Substitutions in an antibody against a Dictyostelium peptidylprolyl isomerase

The target was a peptidylprolyl isomerase from Dictyostelium, or possibly one domain of it: MIGIVSKLIRQGTGKQALKGNLVTVHYTGKLDNNEGKKFDSSRDRSTPFSFVLGNSQVIKGWDEGVLNKKEGDLIELTIPPEFGYGNRAIGPIPAGSTLFFEVELLKVDQK

The starting antibody Fv, numbered sequentially along each chain, was: VH: QVQLVESGGGLVKPGGSLRLSCAASGFTISSYDFTWIRQAPGQGLEWVSYIDMWGGATYYADSVKGRFTISRDNAKNSLFLQMNSLRVEDTAVYYCARHHYLIPNIVWGQGTTVTVSS VL: DIQMTQSPSSLSASVGDRVTITCRASQSIDDYLNWYQQKPGKAPKLLIYAAKNLESGVPSRFSGSGSGTDFTLTISSLQPEDFATYYCQQDYSGTRLTFGQGTRLEIK

Here is the predicted structure of the unmutated complex.
């Protein structure tokens, strides 16, 4: 089993994101790697995306990749199919896809 | 805070037309997929139509293909279902619902009632 | 198409009983299975998402289990307010959201 690959691009200084926290991000998703075809970006809509971390509200690769990151972090995630959508096709994302995401952690609401 | 409010339902004769509207508040519709789901009196839930966020691709249940058209107007923050050539079996409460490929939950509207009767 | 079959179609039980409702998919849907509660005159309310995760605000007496083709909704100690119809719904297809036929739960 190959896990996710995470790369810190810019280190933030804010709150650490823990399981159960509401986190708010900007993201850009591409097929395969950073040079791949972009399929979505919250920046294109100027609308950040929020979810409860570690609660399976998003794909496994995001729950794992965002855990323990800090507000202000900019990270790159390479997510193998097992941590993404597996053999399921979703819109422009083919079955069996490796996914690349650039994720900027904007806010952590600890409760 | 996040709300979907359907309107445009009513009584119509077979062969007639209705246009359902779904007004979104508390979020912008451009970031989401949308679906219409209906429930005939005393029956279960039936998927009707879907419009995606990427290119506005549309999908329809076989029972409504060629008669119903889903659309969106991002400037009005609203979704629509144009229903033509209505039949008695189209009688139902119609729900607008929000979907997203990253989020497993569906946000439902309150429903609007369509009655197709002679 | 992915067919969702619920069992039983109706059920009578007493307050305090443990109730189980099952849902079977015609093919593997992994854990892309939601459970809803619907009361008369109201839109369905999400209870469980991704087979086992409790939606915010849902009482802990509700739980979900299963993966692949067989799924179970359990109410550990039935309360009077749990009288409703329950639906399973697959989200594996991406755009076609197929529902089970429903299970009507009546309180004795």
């Amino acid at each position: 089993m190959i896990g996710i690959v995470s790369k810190l691009i810019r280190q933030g200084t804010g709150k650490q994101a823990l399981k159960g926290n509401l986190v708010t991000v900007h993201y850009t998703g591409k097929l395969d790697n950073n040079e791949g075809k972009k399929f979505d970006s919250s920046r294109d809509r100027s609308t950040p995306f929020s979810f409860v971390l570690g609660n399976s509200q998003v794909i496994k690769g995001w729950d794992e990749g965002v855990l323990n990151k800090k507000e202000g972090d900019l990270i790159e995630l390479t997510i193998p199919p097992e941590f993404g959508y597996g053999n399921r096709a979703i819109g422009p994302i083919p079955a069996g896809s490796t996914l690349f995401f650039e994720v900027e952690l904007l806010k952590v609401d600890q409760k | 805070q996040v709300q979907l409010v359907e309107s445009g339902g009513g009584l119509v004769k077979p062969g007639g037309s209705l246009r359902l509207s779904c007004a979104a508040s508390g979020f912008t519709i451009s970031s989401y997929d949308f679906t219409w789901i209906r429930q005939a009196p005393g029956q279960g839930l039936e998927w009707v139509s879907y419009i995606d966020m990427w290119g506005g691709a549309t999908y329809y249940a076989d029972s409504v293909k060629g008669r119903f058209t889903i659309s969106r107007d991002n400037a009005k923050n609203s979704l629509f279902l144009q229903m033509n050539s209505l039949r008695v079996e189209d009688t139902a409460v119609y729900y607008c619902a929000r979907h997203h490929y990253l989020i497993p939950n569906i946000v439902w509207g309150q429903g609007t009632t369509v009655t197709v009767s002679s | 198409d992915i067919q969702m079959t619920q069992s039983p179609s109706s059920l009578s039980a007493s307050v305090g009983d443990r109730v189980t409702i099952t849902c079977r998919a015609s093919q593997s849907i992994d854990d892309y299975l939601n459970w809803y509660q619907q009361k008369p005159g109201k839109a369905p309310k999400l209870l469980i998402y991704a087979a086992k995760n409790l939606e915010s605000g849902v009482p802990s007496r509700f739980s979900g289990s299963g993966s692949g083709t067989d799924f179970t909704l359990t109410i550990s100690s039935l309360q009077p307010e749990d009288f409703a119809t329950y639906y399973c719904q697959q989200d594996y297809s991406g755009t076609r959201l197929t529902f089970g036929q429903g299970t009507r739960l009546e309180i004795k």

All structures and binding effects described here are computed estimates, and only experiments could confirm them.

The first mutant carried heavy-chain I103E/P104L, both in CDR-H3. I103 lay against target F49, and P104 against target Q57. Predicted binding was improved, and this mutant became the incumbent, the design on which further substitutions were made. E103 still touched F49, while L104 spread along the target loop at S56, Q57 and V58 and formed a backbone-to-backbone hydrogen bond with Q57. Heavy-chain H100 gained a hydrogen bond to target Y27. Unlike proline, leucine has a backbone NH to donate, which may have helped, but neither substitution was tested alone.

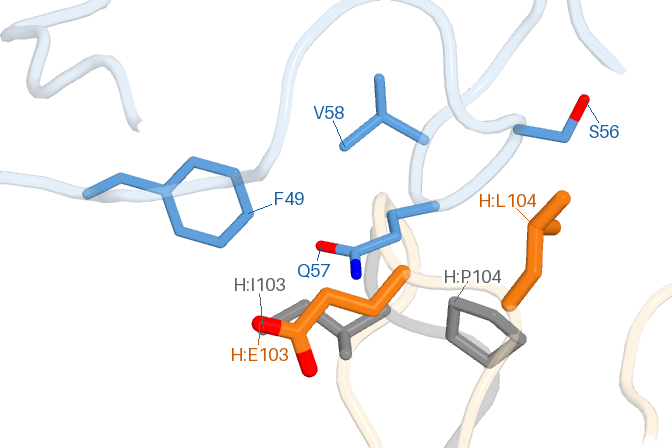
Heavy-chain I103E/P104L beside target F49, S56, Q57 and V58, with old side chains in gray, new ones in orange and target residues in blue. The close-ups each come from a single predicted structure, whose polar contacts are dashed; the text counts only contacts that most of the models share.

Heavy-chain W54Y changed a CDR-H2 tryptophan that rested against target F39, D40, G91 and P92. Predicted affinity fell sharply. The tyrosine hydrogen-bonded to D40 but gave up the tryptophan's close packing. The broad indole ring probably bridged the target's strand and the loop opposite in a way the smaller ring could not.

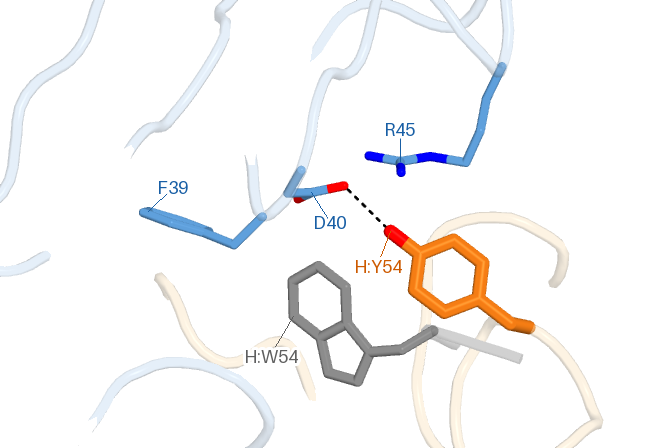
Heavy-chain W54Y with target F39, D40 and R45, the old binder laid onto the new pose.

In CDR-H1, heavy-chain S31D replaced a serine that touched target R45. Predicted binding was essentially unchanged, and the incumbent stayed. The aspartate formed a salt bridge with R45 and reached T47, while heavy-chain H100 lost its bond to target Y27. Salt bridges near a protein surface often repay little more than the cost of stripping water from their charges, which may have been the case here.

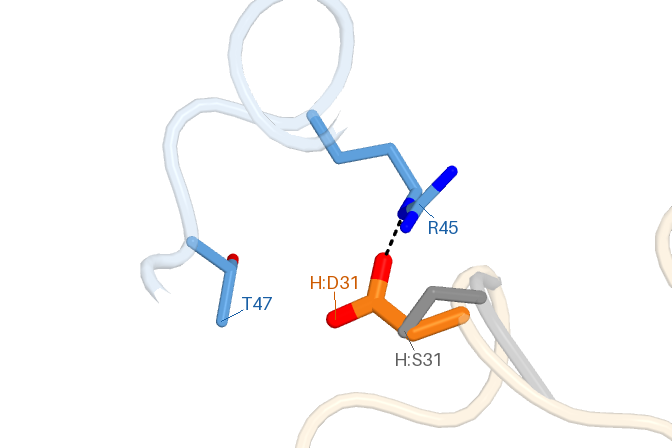
Heavy-chain S31D next to target R45 and T47.

Heavy-chain Y101D/L102A altered the middle of CDR-H3. Y101 sat among target F39, D40, Y85 and I93, hydrogen-bonding to D40 and, through its backbone, to Y85. L102 nestled among target Y27, F49, I59, W62 and F101 and shared a backbone hydrogen bond with I59. The mutant ranked far worse, and the complex could not be modelled reliably. The pair likely emptied a hydrophobic pocket while bringing a negative charge close to D40, though the two effects could not be separated.

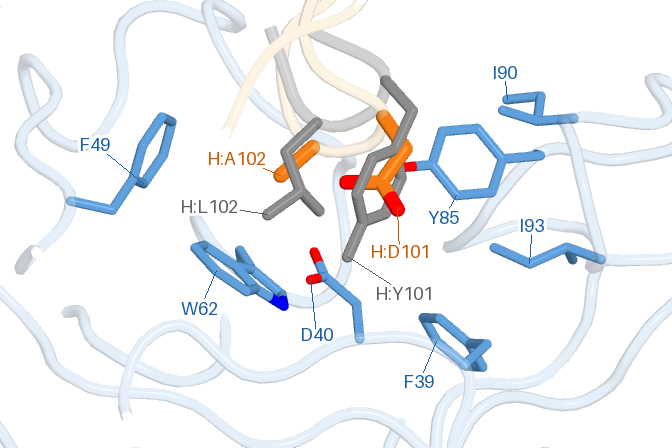
Heavy-chain Y101D/L102A with target F39, D40, F49, W62, Y85, I90 and I93.

Light-chain N53R lengthened a CDR-L2 residue that only grazed target N55 and S56. The mutant ranked about level with the incumbent and was not kept. Arginine lay against both residues and hydrogen-bonded to S56. Fixing a long, flexible side chain at the edge of the interface may have cost about as much as these contacts returned.

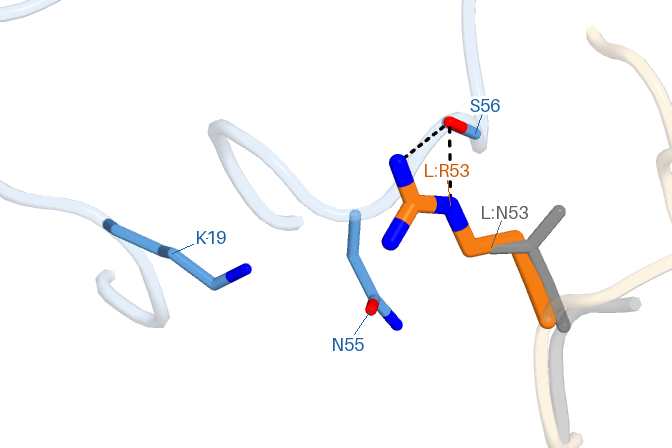
Light-chain N53R near target K19, N55 and S56.

The next mutant was heavy-chain L102S/L104Y. L102 occupied the target's aromatic pocket, and L104 ran along target S56, Q57 and V58. The pair was predicted to diminish binding greatly. Serine made only glancing contacts, tyrosine kept S56 and Q57 but lost V58, and the backbone hydrogen bonds to I59 and Q57 both disappeared. A small polar residue probably suited the pocket poorly, but the tyrosine may have shared the blame.

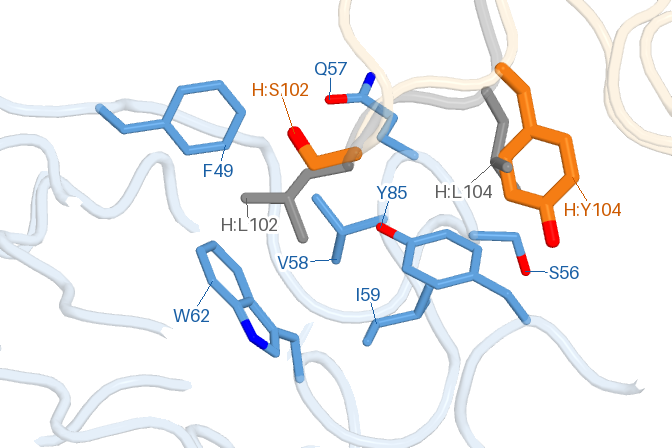
Heavy-chain L102S/L104Y among target F49, S56, Q57, V58, I59, W62 and Y85.

Heavy-chain Y101W enlarged the ring that sat among target F39, D40, Y85 and I93. Predicted affinity dropped steeply. Tryptophan kept the hydrogen bonds to D40 and Y85 and even added contacts with target I90 and F101. Its neighbors, however, lost ground: heavy-chain L102 gave up both its contact and its backbone bond with target I59, and heavy-chain W54 came away from target F39. The larger ring seemed to displace the residues around it, a reminder to judge a substitution across the whole interface.

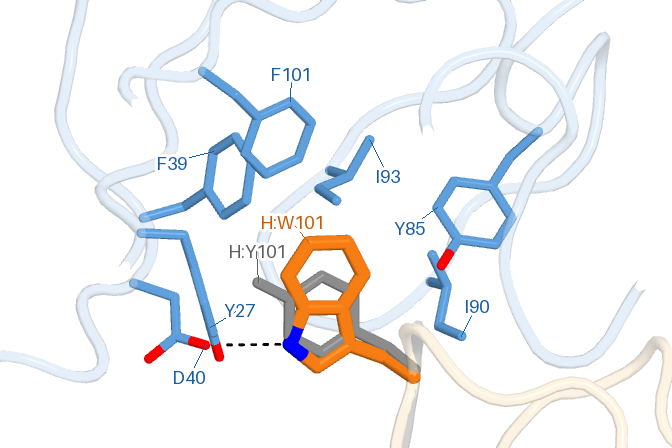
Heavy-chain Y101W surrounded by target Y27, F39, D40, Y85, I90, I93 and F101.

Heavy-chain S31D/Y101R combined changes to the serine beside target R45 and the tyrosine bonded to target D40. Predicted binding was greatly reduced, and no dependable binding mode emerged. Because S31D alone had been neutral, Y101R was the likely cause. Arginine could in principle pair with D40, but its charge and flexibility probably fitted badly among the surrounding nonpolar side chains.

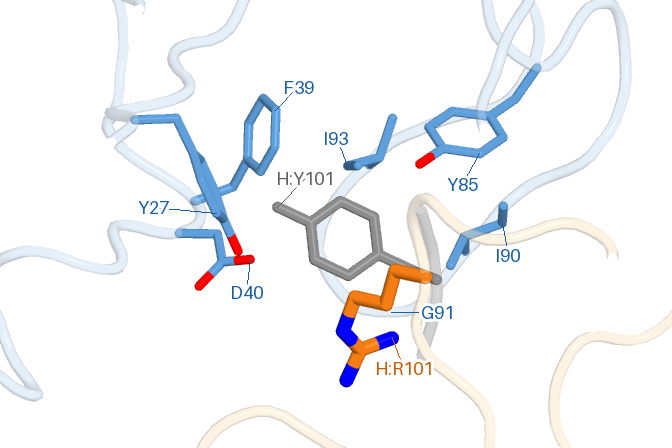
Heavy-chain Y101R with target Y27, F39, D40, Y85, I90, G91 and I93.

Heavy-chain L102V shortened the leucine that touched target Y27, F49, I59, W62 and F101. This mutant ranked worse. Valine retained W62 and the backbone bond with I59, and added contact with V58 and a backbone bond to Y85, but no longer reached Y27, F49 or F101. Being hydrophobic was apparently not enough, as the pocket also called for leucine's length.

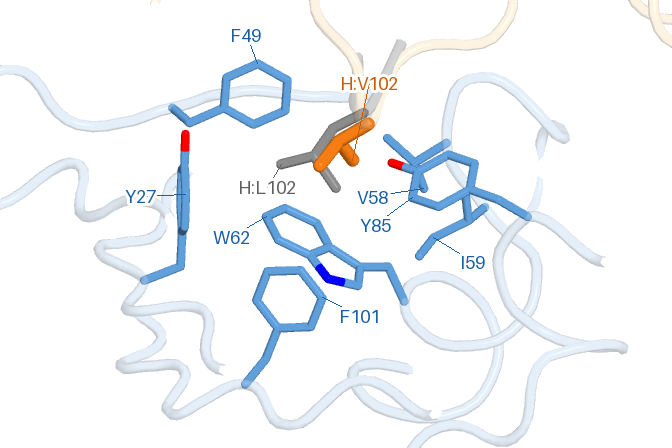
Heavy-chain L102V among target Y27, F49, V58, I59, W62, Y85 and F101.

Light-chain Y49Q/Y92D replaced two tyrosines. Y49, in the framework, hydrogen-bonded to target N55 and touched Q57, while Y92, in CDR-L3, lay against target R88 and bonded to it through its backbone. Predicted affinity fell. Glutamine kept a bond to the N55 backbone and touched S56 instead of Q57. Aspartate made no lasting target contact, despite the positive charge of R88. Losing either ring's flat surface could have explained the decline.

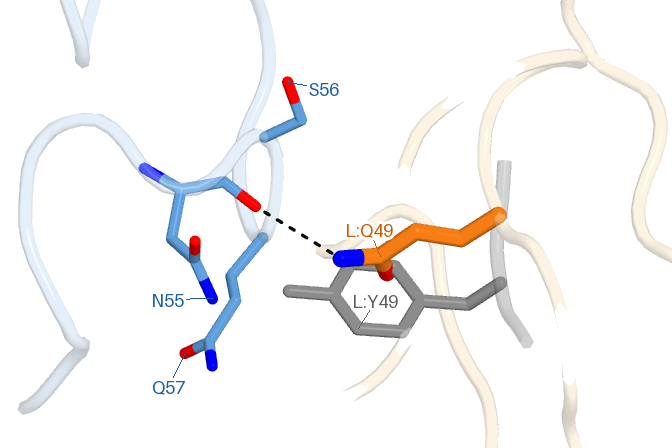
Light-chain Y49Q beside target N55, S56 and Q57.

Light-chain L54I swapped a CDR-L2 residue that had no persistent contact with the target. Predicted binding stayed about the same. Isoleucine did not engage the target either, so this conservative change probably had little to act on, and it was not carried forward.

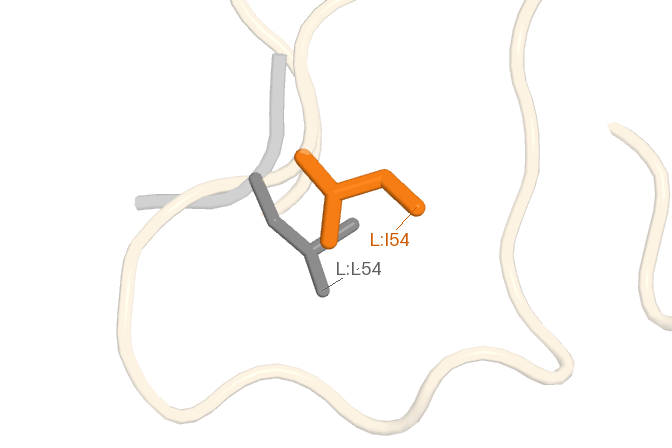
Light-chain L54I, with no target residue near enough to be drawn.

Another mutant paired heavy-chain L104F with light-chain Y92R. The leucine contacted target S56, Q57 and V58, and the tyrosine contacted target R88. Predicted binding was reduced. Phenylalanine preserved the backbone bond with Q57 but lost leucine's packing along the loop. Arginine kept the contacts with R88, although light-chain Y32 lost its hydrogen bond to that residue. A poorly fitting ring, two positive charges side by side, or both may have been responsible.

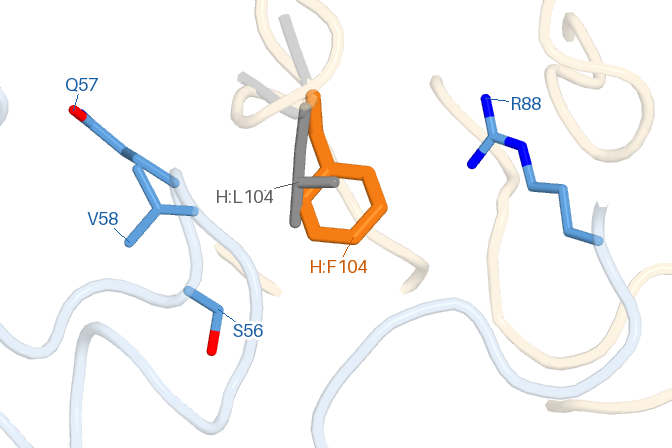
Heavy-chain L104F with target S56, Q57, V58 and R88.

Light-chain Y92F removed the hydroxyl from the tyrosine lying against target R88. The substitution was predicted to boost binding, and the mutant became the incumbent. Phenylalanine touched both N87 and R88, though the backbone bond to R88 was lost. Nearby, light-chain D91 formed a salt bridge with R88, and light-chain Y32 switched its hydrogen bond from R88 to the backbone of target Y85. The hydroxyl had made no bond to the target, so removing it may have let the ring settle closer to this loop. The salt bridge alone was an unlikely explanation, since it had also appeared in lower-ranked mutants.

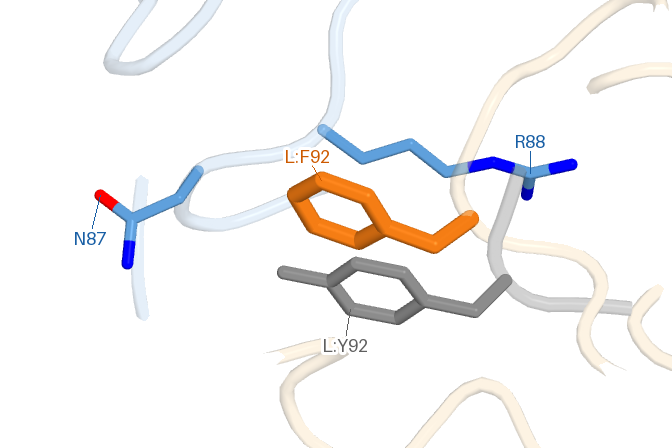
Light-chain Y92F against target N87 and R88.

In CDR-L1, light-chain D30N neutralized an aspartate that hydrogen-bonded to both the side chain and the backbone of target N87. Predicted affinity declined. Asparagine kept only the side-chain bond, and light-chain Y32 and Y49 lost their bonds to the backbones of target Y85 and S56, respectively. A carboxylate accepts hydrogen bonds more strongly than an amide and probably held this loop better.

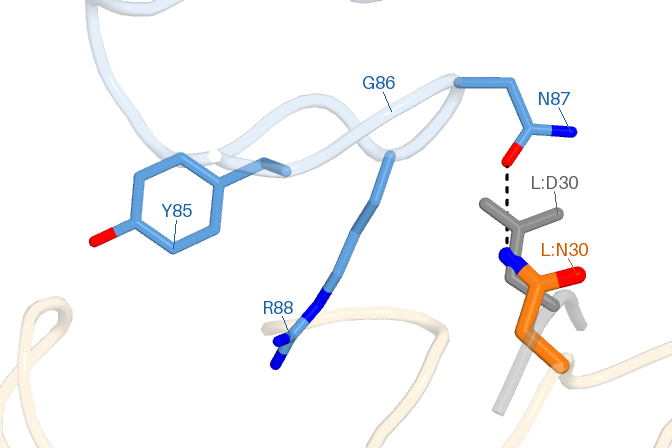
Light-chain D30N near target Y85, G86, N87 and R88.

Heavy-chain L102A was then combined with light-chain F92Y, trimming the leucine in the target's aromatic pocket and restoring the hydroxyl on the ring beside target N87 and R88. The mutant ranked far worse, and its position on the target was left uncertain. Returning to tyrosine presumably undid the earlier gain, but designs with Y92 had still been modelled in a defined complex. That pointed to the alanine, in keeping with the decline seen whenever L102 was made smaller.

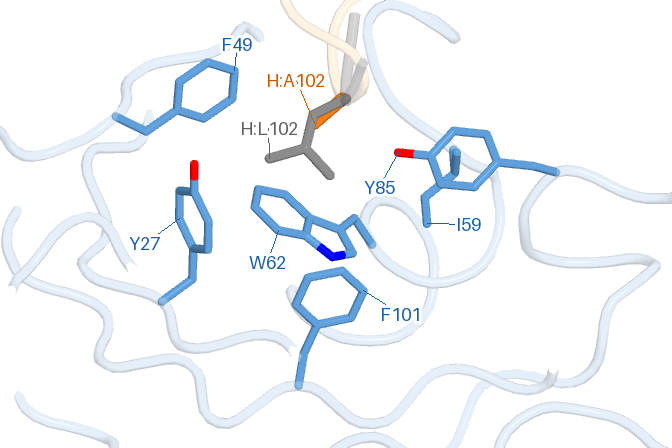
Heavy-chain L102A with target Y27, F49, I59, W62, Y85 and F101.

Heavy-chain S30R was paired with light-chain Y32W. S30, in CDR-H1, had no stable target contact, while Y32, in CDR-L1, touched target R88 and hydrogen-bonded to the Y85 backbone. Predicted affinity rose, and this mutant became the incumbent. Arginine reached target R45, and tryptophan gave up the hydrogen bond but lay against both Y85 and R88. Heavy-chain L104 also gained contact with target I59, and light-chain D30 drew against target N87. Added contact surface on either flank may have helped, but neither substitution was isolated.

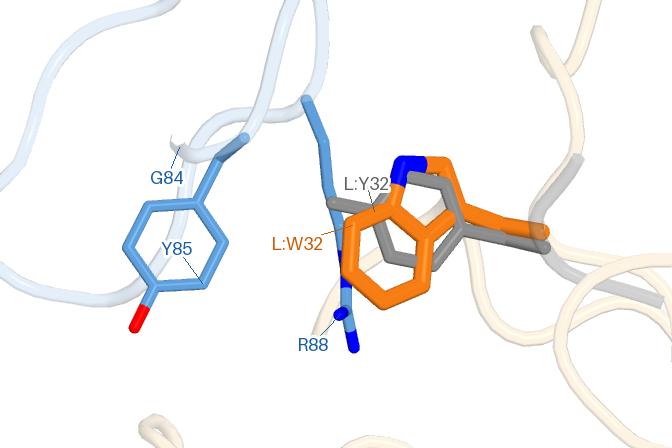
Light-chain Y32W beside target G84, Y85 and R88.

That mutant was the best design overall, carrying heavy-chain S30R/I103E/P104L and light-chain Y32W/Y92F. It ranked far better than the starting antibody, with a confidently predicted interface, and its sequence was: VH: QVQLVESGGGLVKPGGSLRLSCAASGFTIRSYDFTWIRQAPGQGLEWVSYIDMWGGATYYADSVKGRFTISRDNAKNSLFLQMNSLRVEDTAVYYCARHHYLELNIVWGQGTTVTVSS VL: DIQMTQSPSSLSASVGDRVTITCRASQSIDDWLNWYQQKPGKAPKLLIYAAKNLESGVPSRFSGSGSGTDFTLTISSLQPEDFATYYCQQDFSGTRLTFGQGTRLEIK

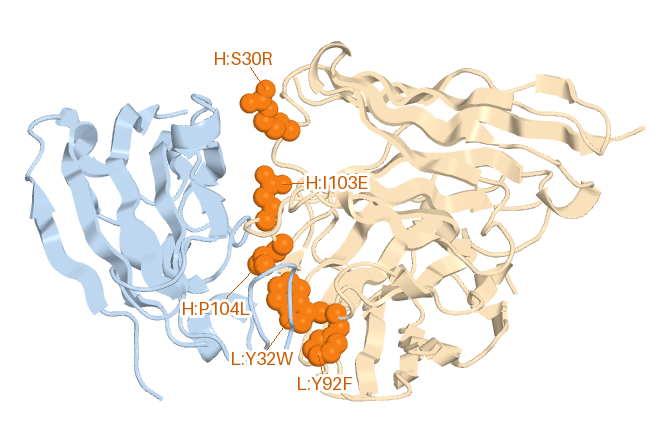
The whole final complex, with the target in pale blue, the binder in pale orange and the side chains that differ from the start as orange spheres.

For this target, the predictions favored a closely fitted CDR-H3: tyrosine at heavy-chain 101 to bond with target D40, and leucine at heavy-chain 102 to fill the pocket formed by target Y27, F49, I59, W62 and F101. Heavy-chain W54 was preferred for spanning target F39, D40, G91 and P92. Leucine at heavy-chain 104, introduced together with E103, followed the target loop from S56 to I59. Around target Y85, N87 and R88, the favored light chain offered phenylalanine at 92, aspartate at 30 and tryptophan at 32, the last tested only alongside heavy-chain R30.

The predictions argued against shrinking heavy-chain 54 or 102 and against adding bulk or charge at heavy-chain 101. Aromatic rings at heavy-chain 104, charges at light-chain 92 and glutamine at light-chain 49 appeared only in lower-ranked double mutants, so they warranted caution. New polar contacts at the rim, from heavy-chain 31 or light-chain 53, brought no predicted benefit.